Scientist: The target is methyltransferase-like protein 5 from Paramecium: MIKKKQLESFLQQVPDFDGKPNWNLEQHMTPPSFASEIIQLILNEESLENLVCADFGCGTGMLTAGLLCCNVAHVFAYEFDENVAQDTLQTLQEMHDGAFDLIITNIKHHKFPSQKVDLILMNPPFGTKEANIDTVFLLQAFQHANGNVYSIHKSSTRQYLEKLAIENKRTFKVLKEFEFPLPKKFSKYHKKDLAFTQVDFIKFGYVKQQEEKQDIQLN

The starting minibinder is: MRRRRLSRIYYFDNEDGRIVRVIIYLGDGFQIVIEVEDGRIIIEFVYVKGNEEFVLDRITLPLPR

Co-folded model of the target and the binder:
């Protein structure tokens, strides 16, 4: 298992958004320290070895790069902004030997193939610019994952997201709460406050997979 | 002796969700570019050196009906 400090150091290679981040798309980089801790939290829950994973809204590729360090079989990294995706492809190609694909698409309207992935990890837009976009990402992830969905959301939405998980036959577990610093451009709610937002890192599991003992194997 | 895994980038149309383009990176500047345009599949074998692109071959196929 890769150590958090080693992973965090490796992830420093992922550059920030080039040029002018698009604030309408809530473009901000996931810090290496957040990404490395997120990966460690997932590794405490399950092995990533040989899993086919997806990263919804990969941005600069920070979470994708983190997954690729964990002996996954493959990562499908989804991104709306084609210029960001092309920069991210270049970054990941320089860091790794090709266990990933970039998918330039709009998650909201994307028609996924019938073959699902094993795990989805995402840091979706929080919905401050487009209402309910975080829910759209989650519902698409619930449909496309055979296993767990891991996602970062504002803590203020916790009760709503727990209800959403129940409605979609998913378990709900907040693995950790974080204070997430936002760029000042997004900080218009508190004139005195530093632009900090409480976020949850949440595991959405399958009820049957979590309750079943996988001791019995049919050959 | 690991199998080489090829990096790919897929482009989907944001409105109808149809595939528009795939680029397959073969390494050493070589690429395969696959586009879907006007009922056709266009496949180009491309070599990239610096800022220059060279189309080494092109195949055009009709989409199946």

All structures and outcomes here are computed predictions, not measurements.

What does the first trial, Arg8→Lys + Phe12→His + Asn14→Tyr, do to the binder?

Colleague: It scores below the start. Originally, Arg8 forms a salt bridge with target Asp101, Phe12 rests against target Ile103, Thr105 and His110, and Asn14 meets target Phe80. The variant cannot be placed reliably, so its contacts are unknown.

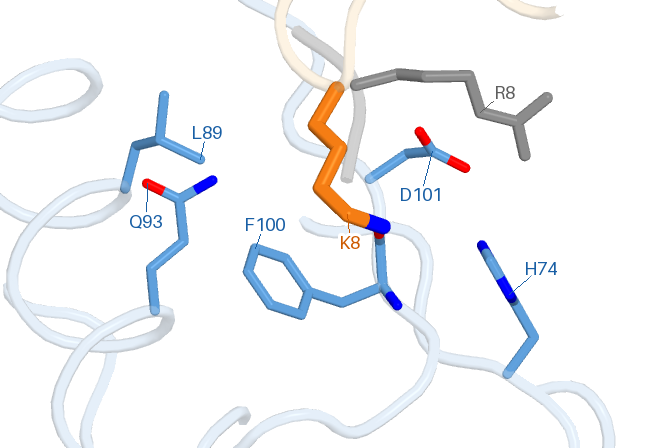
Arg8→Lys near target Phe100 and Asp101, with the old side chain gray, the new one orange and target residues blue. Throughout, dashed lines are the polar contacts of just the one model drawn; a bond that most other predictions lack is treated as absent in the text.

Scientist: What about Leu6→Ser + Tyr11→Asn + Tyr25→Val?

Colleague: Predicted affinity is lower. Leu6 only grazes the target, but Tyr11 hydrogen-bonds to target Gln86 and touches Ile104, while Tyr25 covers target Leu89. Smaller side chains may bury less surface, though the new arrangement is uncertain.

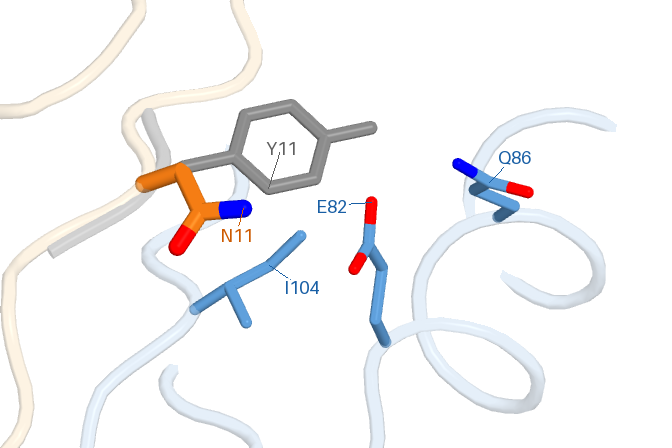
Tyr11→Asn beside target Glu82, Gln86 and Ile104.

Scientist: And Ile9→Met + Phe12→Gly + Tyr25→Asp?

Colleague: A predicted loss, with no dependable placement. Ile9, in the binder's first strand, lies against target Leu89, Leu102 and Ile104. Aspartate at 25 could bring charge near that hydrophobic patch, while glycine removes Phe12's ring and may loosen the strand.

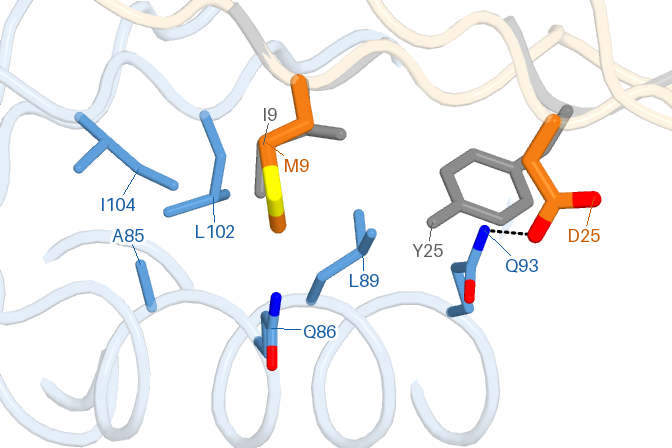
Ile9→Met + Tyr25→Asp around target Leu89, Leu102 and Ile104.

Scientist: How does Arg5→Tyr + Ser7→Pro fare?

Colleague: It is predicted to bind more weakly. In the loop before that strand, Arg5 hydrogen-bonds to the backbone of target Ala73, and Ser7 touches target Phe100. The variant's position is too uncertain to show what replaces these contacts.

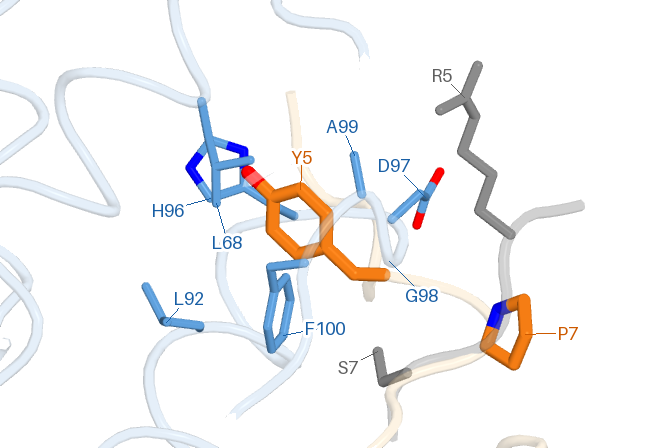
Arg5→Tyr + Ser7→Pro laid onto the earlier design's pose, near target Gly98, Ala99 and Phe100.

Scientist: Next is Arg5→Val + Ile9→Leu + Tyr10→Leu + Phe12→Lys.

Colleague: That scores below the start. Tyr10 and Phe12 pair their backbones with the target strand carrying Leu102 and Ile104. Leucine and lysine favor strands less than the residues they replace, which might weaken the pairing, but no reliable structure confirms this.

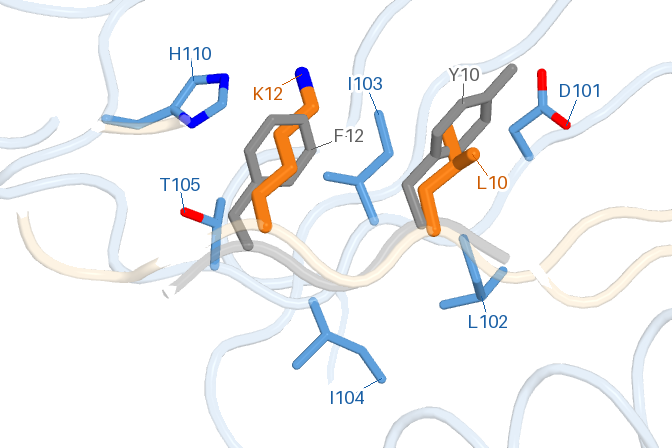
Tyr10→Leu + Phe12→Lys along target Asp101 to Thr105.

Scientist: What happens with Arg5→Trp + Arg8→Trp + Phe12→Gln?

Colleague: It is expected to be a weaker binder. Its docking is unresolved, but tryptophan cannot reproduce Arg8's salt bridge to target Asp101, and polar glutamine may cover target Ile103 less well than phenylalanine.

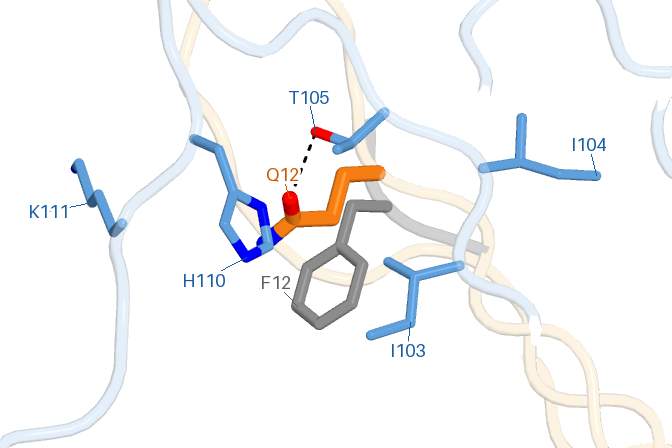
Phe12→Gln beside target Ile103, Thr105 and His110.

Scientist: And Arg5→Lys + Leu6→Glu + Tyr25→Trp?

Colleague: Predicted affinity is lower, so the start remains the incumbent. Lysine may miss Arg5's hydrogen bond to target Ala73, and glutamate could repel target Asp101, which Leu6 skims. Without a trustworthy complex, both remain guesses.

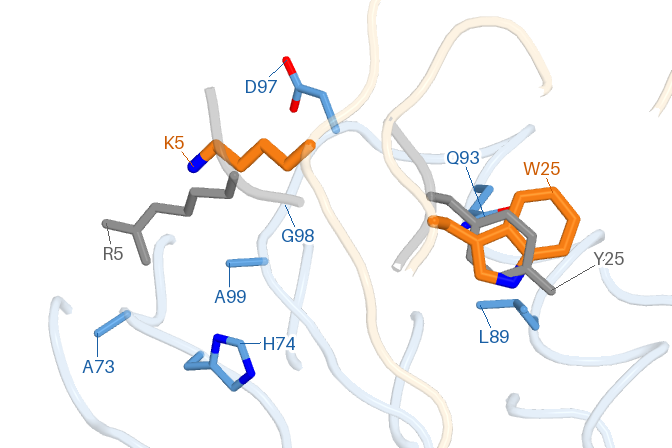
Arg5→Lys + Tyr25→Trp with target Ala73, Leu89 and Gly98.

Scientist: What about Arg8→Ala + Tyr11→Val?

Colleague: A predicted gain, and this becomes the incumbent. Ala8 gives up the salt bridge but keeps its backbone hydrogen bonds to target Asp101 and Leu102. Val11 loses the hydrogen bond to target Gln86, retains Ile104 and adds Glu82. Binder Ser7 also gains a hydrogen bond to the backbone of target Phe100. Valine's preference for strands may steady the pairing, though neither edit is tested alone.

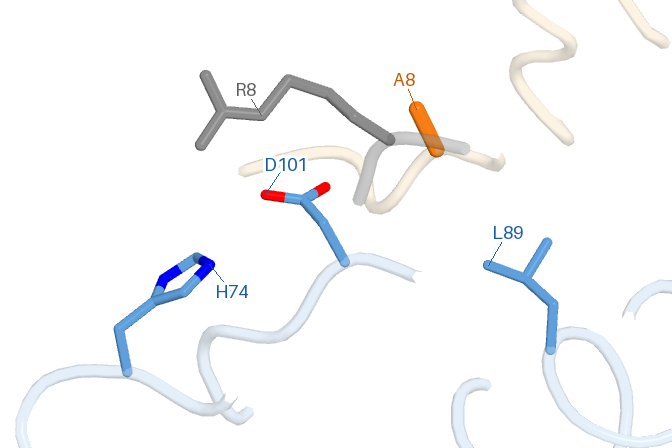
Arg8→Ala near target His74, Leu89 and Asp101.

Scientist: From there, what does Ile9→Glu + Asn14→Val do?

Colleague: It scores far below the incumbent, where Ile9 nestles among target Ala85, Gln86, Leu89, Leu102 and Ile104. Burying a charge there would probably be costly. Valine's side chain also cannot make Asn14's hydrogen bond to the backbone of target Asn106. The variant's own contacts are uncertain.

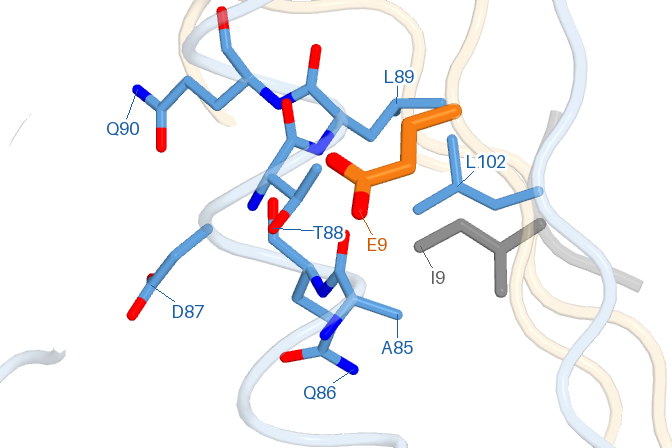
Ile9→Glu laid onto the earlier design's pose, near target Ala85, Leu89 and Leu102.

Scientist: And Tyr10→Phe + Val11→Ile + Asn14→Glu + Asp16→Glu?

Colleague: Predicted affinity is about unchanged, so the incumbent stays. Phe10 keeps the backbone pairing and the contacts with target Asp101 and Ile103, suggesting the hydroxyl is dispensable. Ile11 retains target Ile104 but loses Glu82, Glu14 trades target Asn106 for His109, and Glu16 finds no lasting partner.

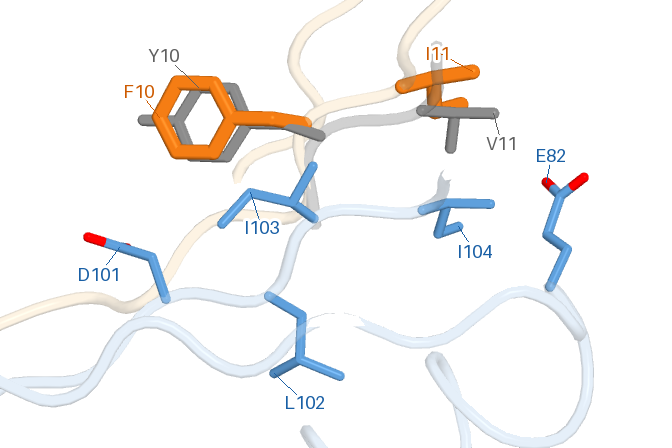
Tyr10→Phe + Val11→Ile beside target Glu82, Asp101, Ile103 and Ile104.

Scientist: How about Arg4→His + Ala8→Tyr + Phe12→Met?

Colleague: A large predicted loss, with no clear binding arrangement. Arg4 only brushes target Asp97 in the incumbent. Tyrosine might crowd the pairing near target Asp101, or flexible methionine might replace Phe12's ring poorly, but their effects cannot be separated.

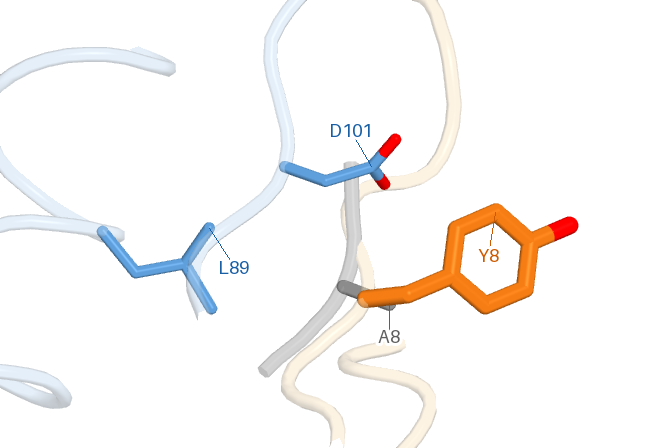
Ala8→Tyr near target Leu89 and Asp101.

Scientist: What comes of Asn14→Lys + Arg18→Asp + Ile19→Leu?

Colleague: It is predicted to bind more tightly, and all three loop edits carry forward. Lys14 lies along target Phe80, Thr105 and Asn106 and hydrogen-bonds to Phe80's backbone. Where Arg18 has no steady partner, Asp18 forms a salt bridge with target Lys111, so the charge reversal plausibly helps. Position 19 stays out of regular contact.

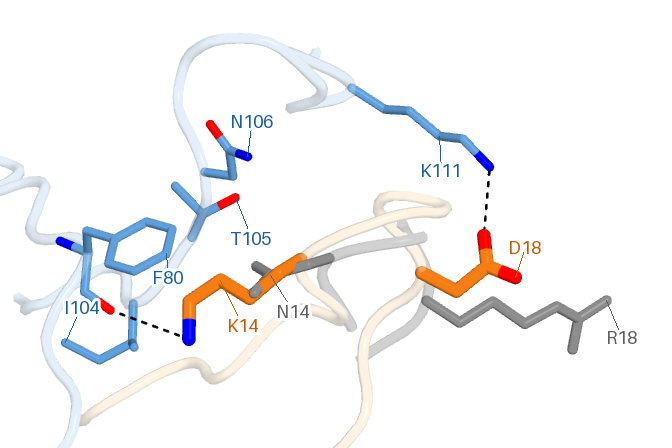
Asn14→Lys + Arg18→Asp with target Phe80, Asn106 and Lys111.

Scientist: Next is Leu6→Pro + Ser7→Pro + Asp16→Thr + Phe30→Tyr.

Colleague: That scores above the incumbent and replaces it. Pro7 loses serine's hydrogen bond but adds target Leu89 to its contacts with Gln93 and Phe100. Pro6 still just skims target Asp101, Thr16 keeps a backbone hydrogen bond to target Lys111, and Tyr30 makes no consistent contact. The prolines may stiffen the loop. Ser7→Pro also appears in the earlier predicted loss, so its companions or the surrounding sequence probably matter.

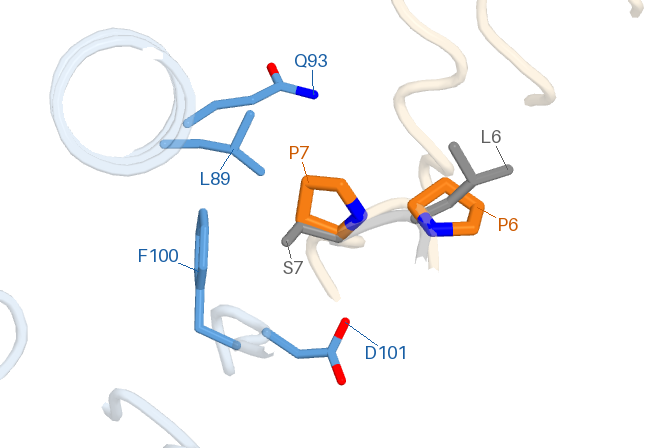
Leu6→Pro + Ser7→Pro near target Leu89, Gln93, Phe100 and Asp101.

Scientist: And Ile9→Pro + Phe12→Trp?

Colleague: Predicted affinity is far lower. Trp12 keeps phenylalanine's contacts, whereas Pro9 loses target Ala85, Gln86 and Ile104 and hardly reaches Leu89. Binder Pro7 loses its packing too. That points to proline disrupting the strand, although tryptophan may contribute.

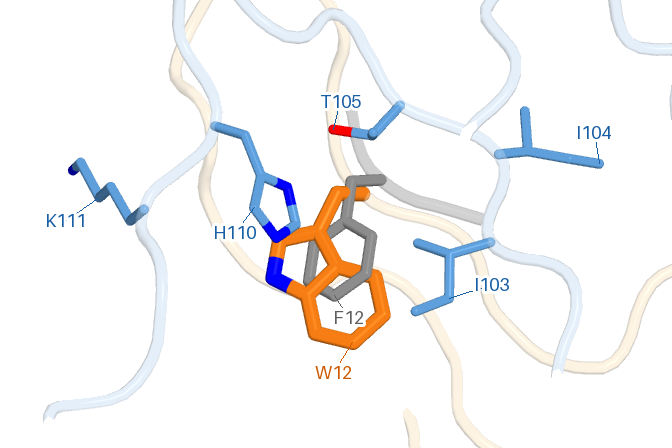
Phe12→Trp beside target Ile103, Thr105 and His110.

Scientist: What about Arg4→Leu + Tyr25→Ser + Glu37→Ala?

Colleague: It is expected to be a stronger binder, and the edits are kept. Ser25, in the second strand, still touches target Leu89 and swaps tyrosine's hydrogen bond to Gln86 for side-chain and backbone bonds to Gln93. Its small size may allow a closer approach. Leu4 loses Arg4's salt bridge to target Asp97, but binder Arg2 takes it up. Position 37 has no stable target contact before or after.

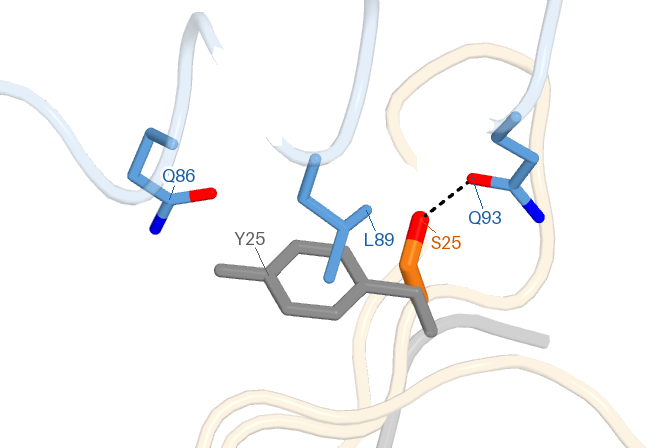
Tyr25→Ser near target Gln86, Leu89 and Gln93.

Scientist: Which design is best overall?

Colleague: That one, which scores far above the start and has a confidently predicted interface: MRRLRPPAIYVFDKETGDLVRVIISLGDGYQIVIEVADGRIIIEFVYVKGNEEFVLDRITLPLPR

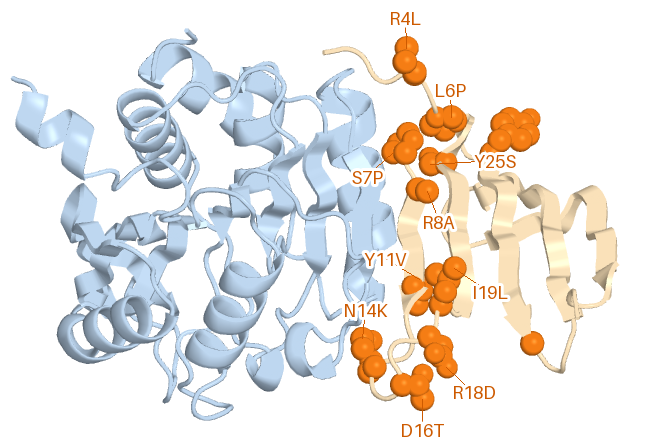
The final complex, with the target pale blue, the binder pale orange and side chains that differ from the start as orange spheres.

Scientist: So what does this target want from a binder?

Colleague: The predictions favor a strand whose positions 8, 10 and 12 pair with the backbone of target Leu102 and Ile104. They favor small alanine at 8 together with valine at 11, hydrophobic isoleucine at 9 facing target Leu89, and aromatic rings at 10 and 12 over target Ile103.

Around that strand, the favored combinations put proline at 7 against target Phe100, lysine at 14 along target Phe80, an acid at 18 near target Lys111, serine at 25 beside target Gln93, and an N-terminal arginine by target Asp97.

They disfavor charge or proline at 9, bulky aromatics at 8, and small, polar or flexible replacements at 12. Since every trial combines edits, each single-position preference remains an inference.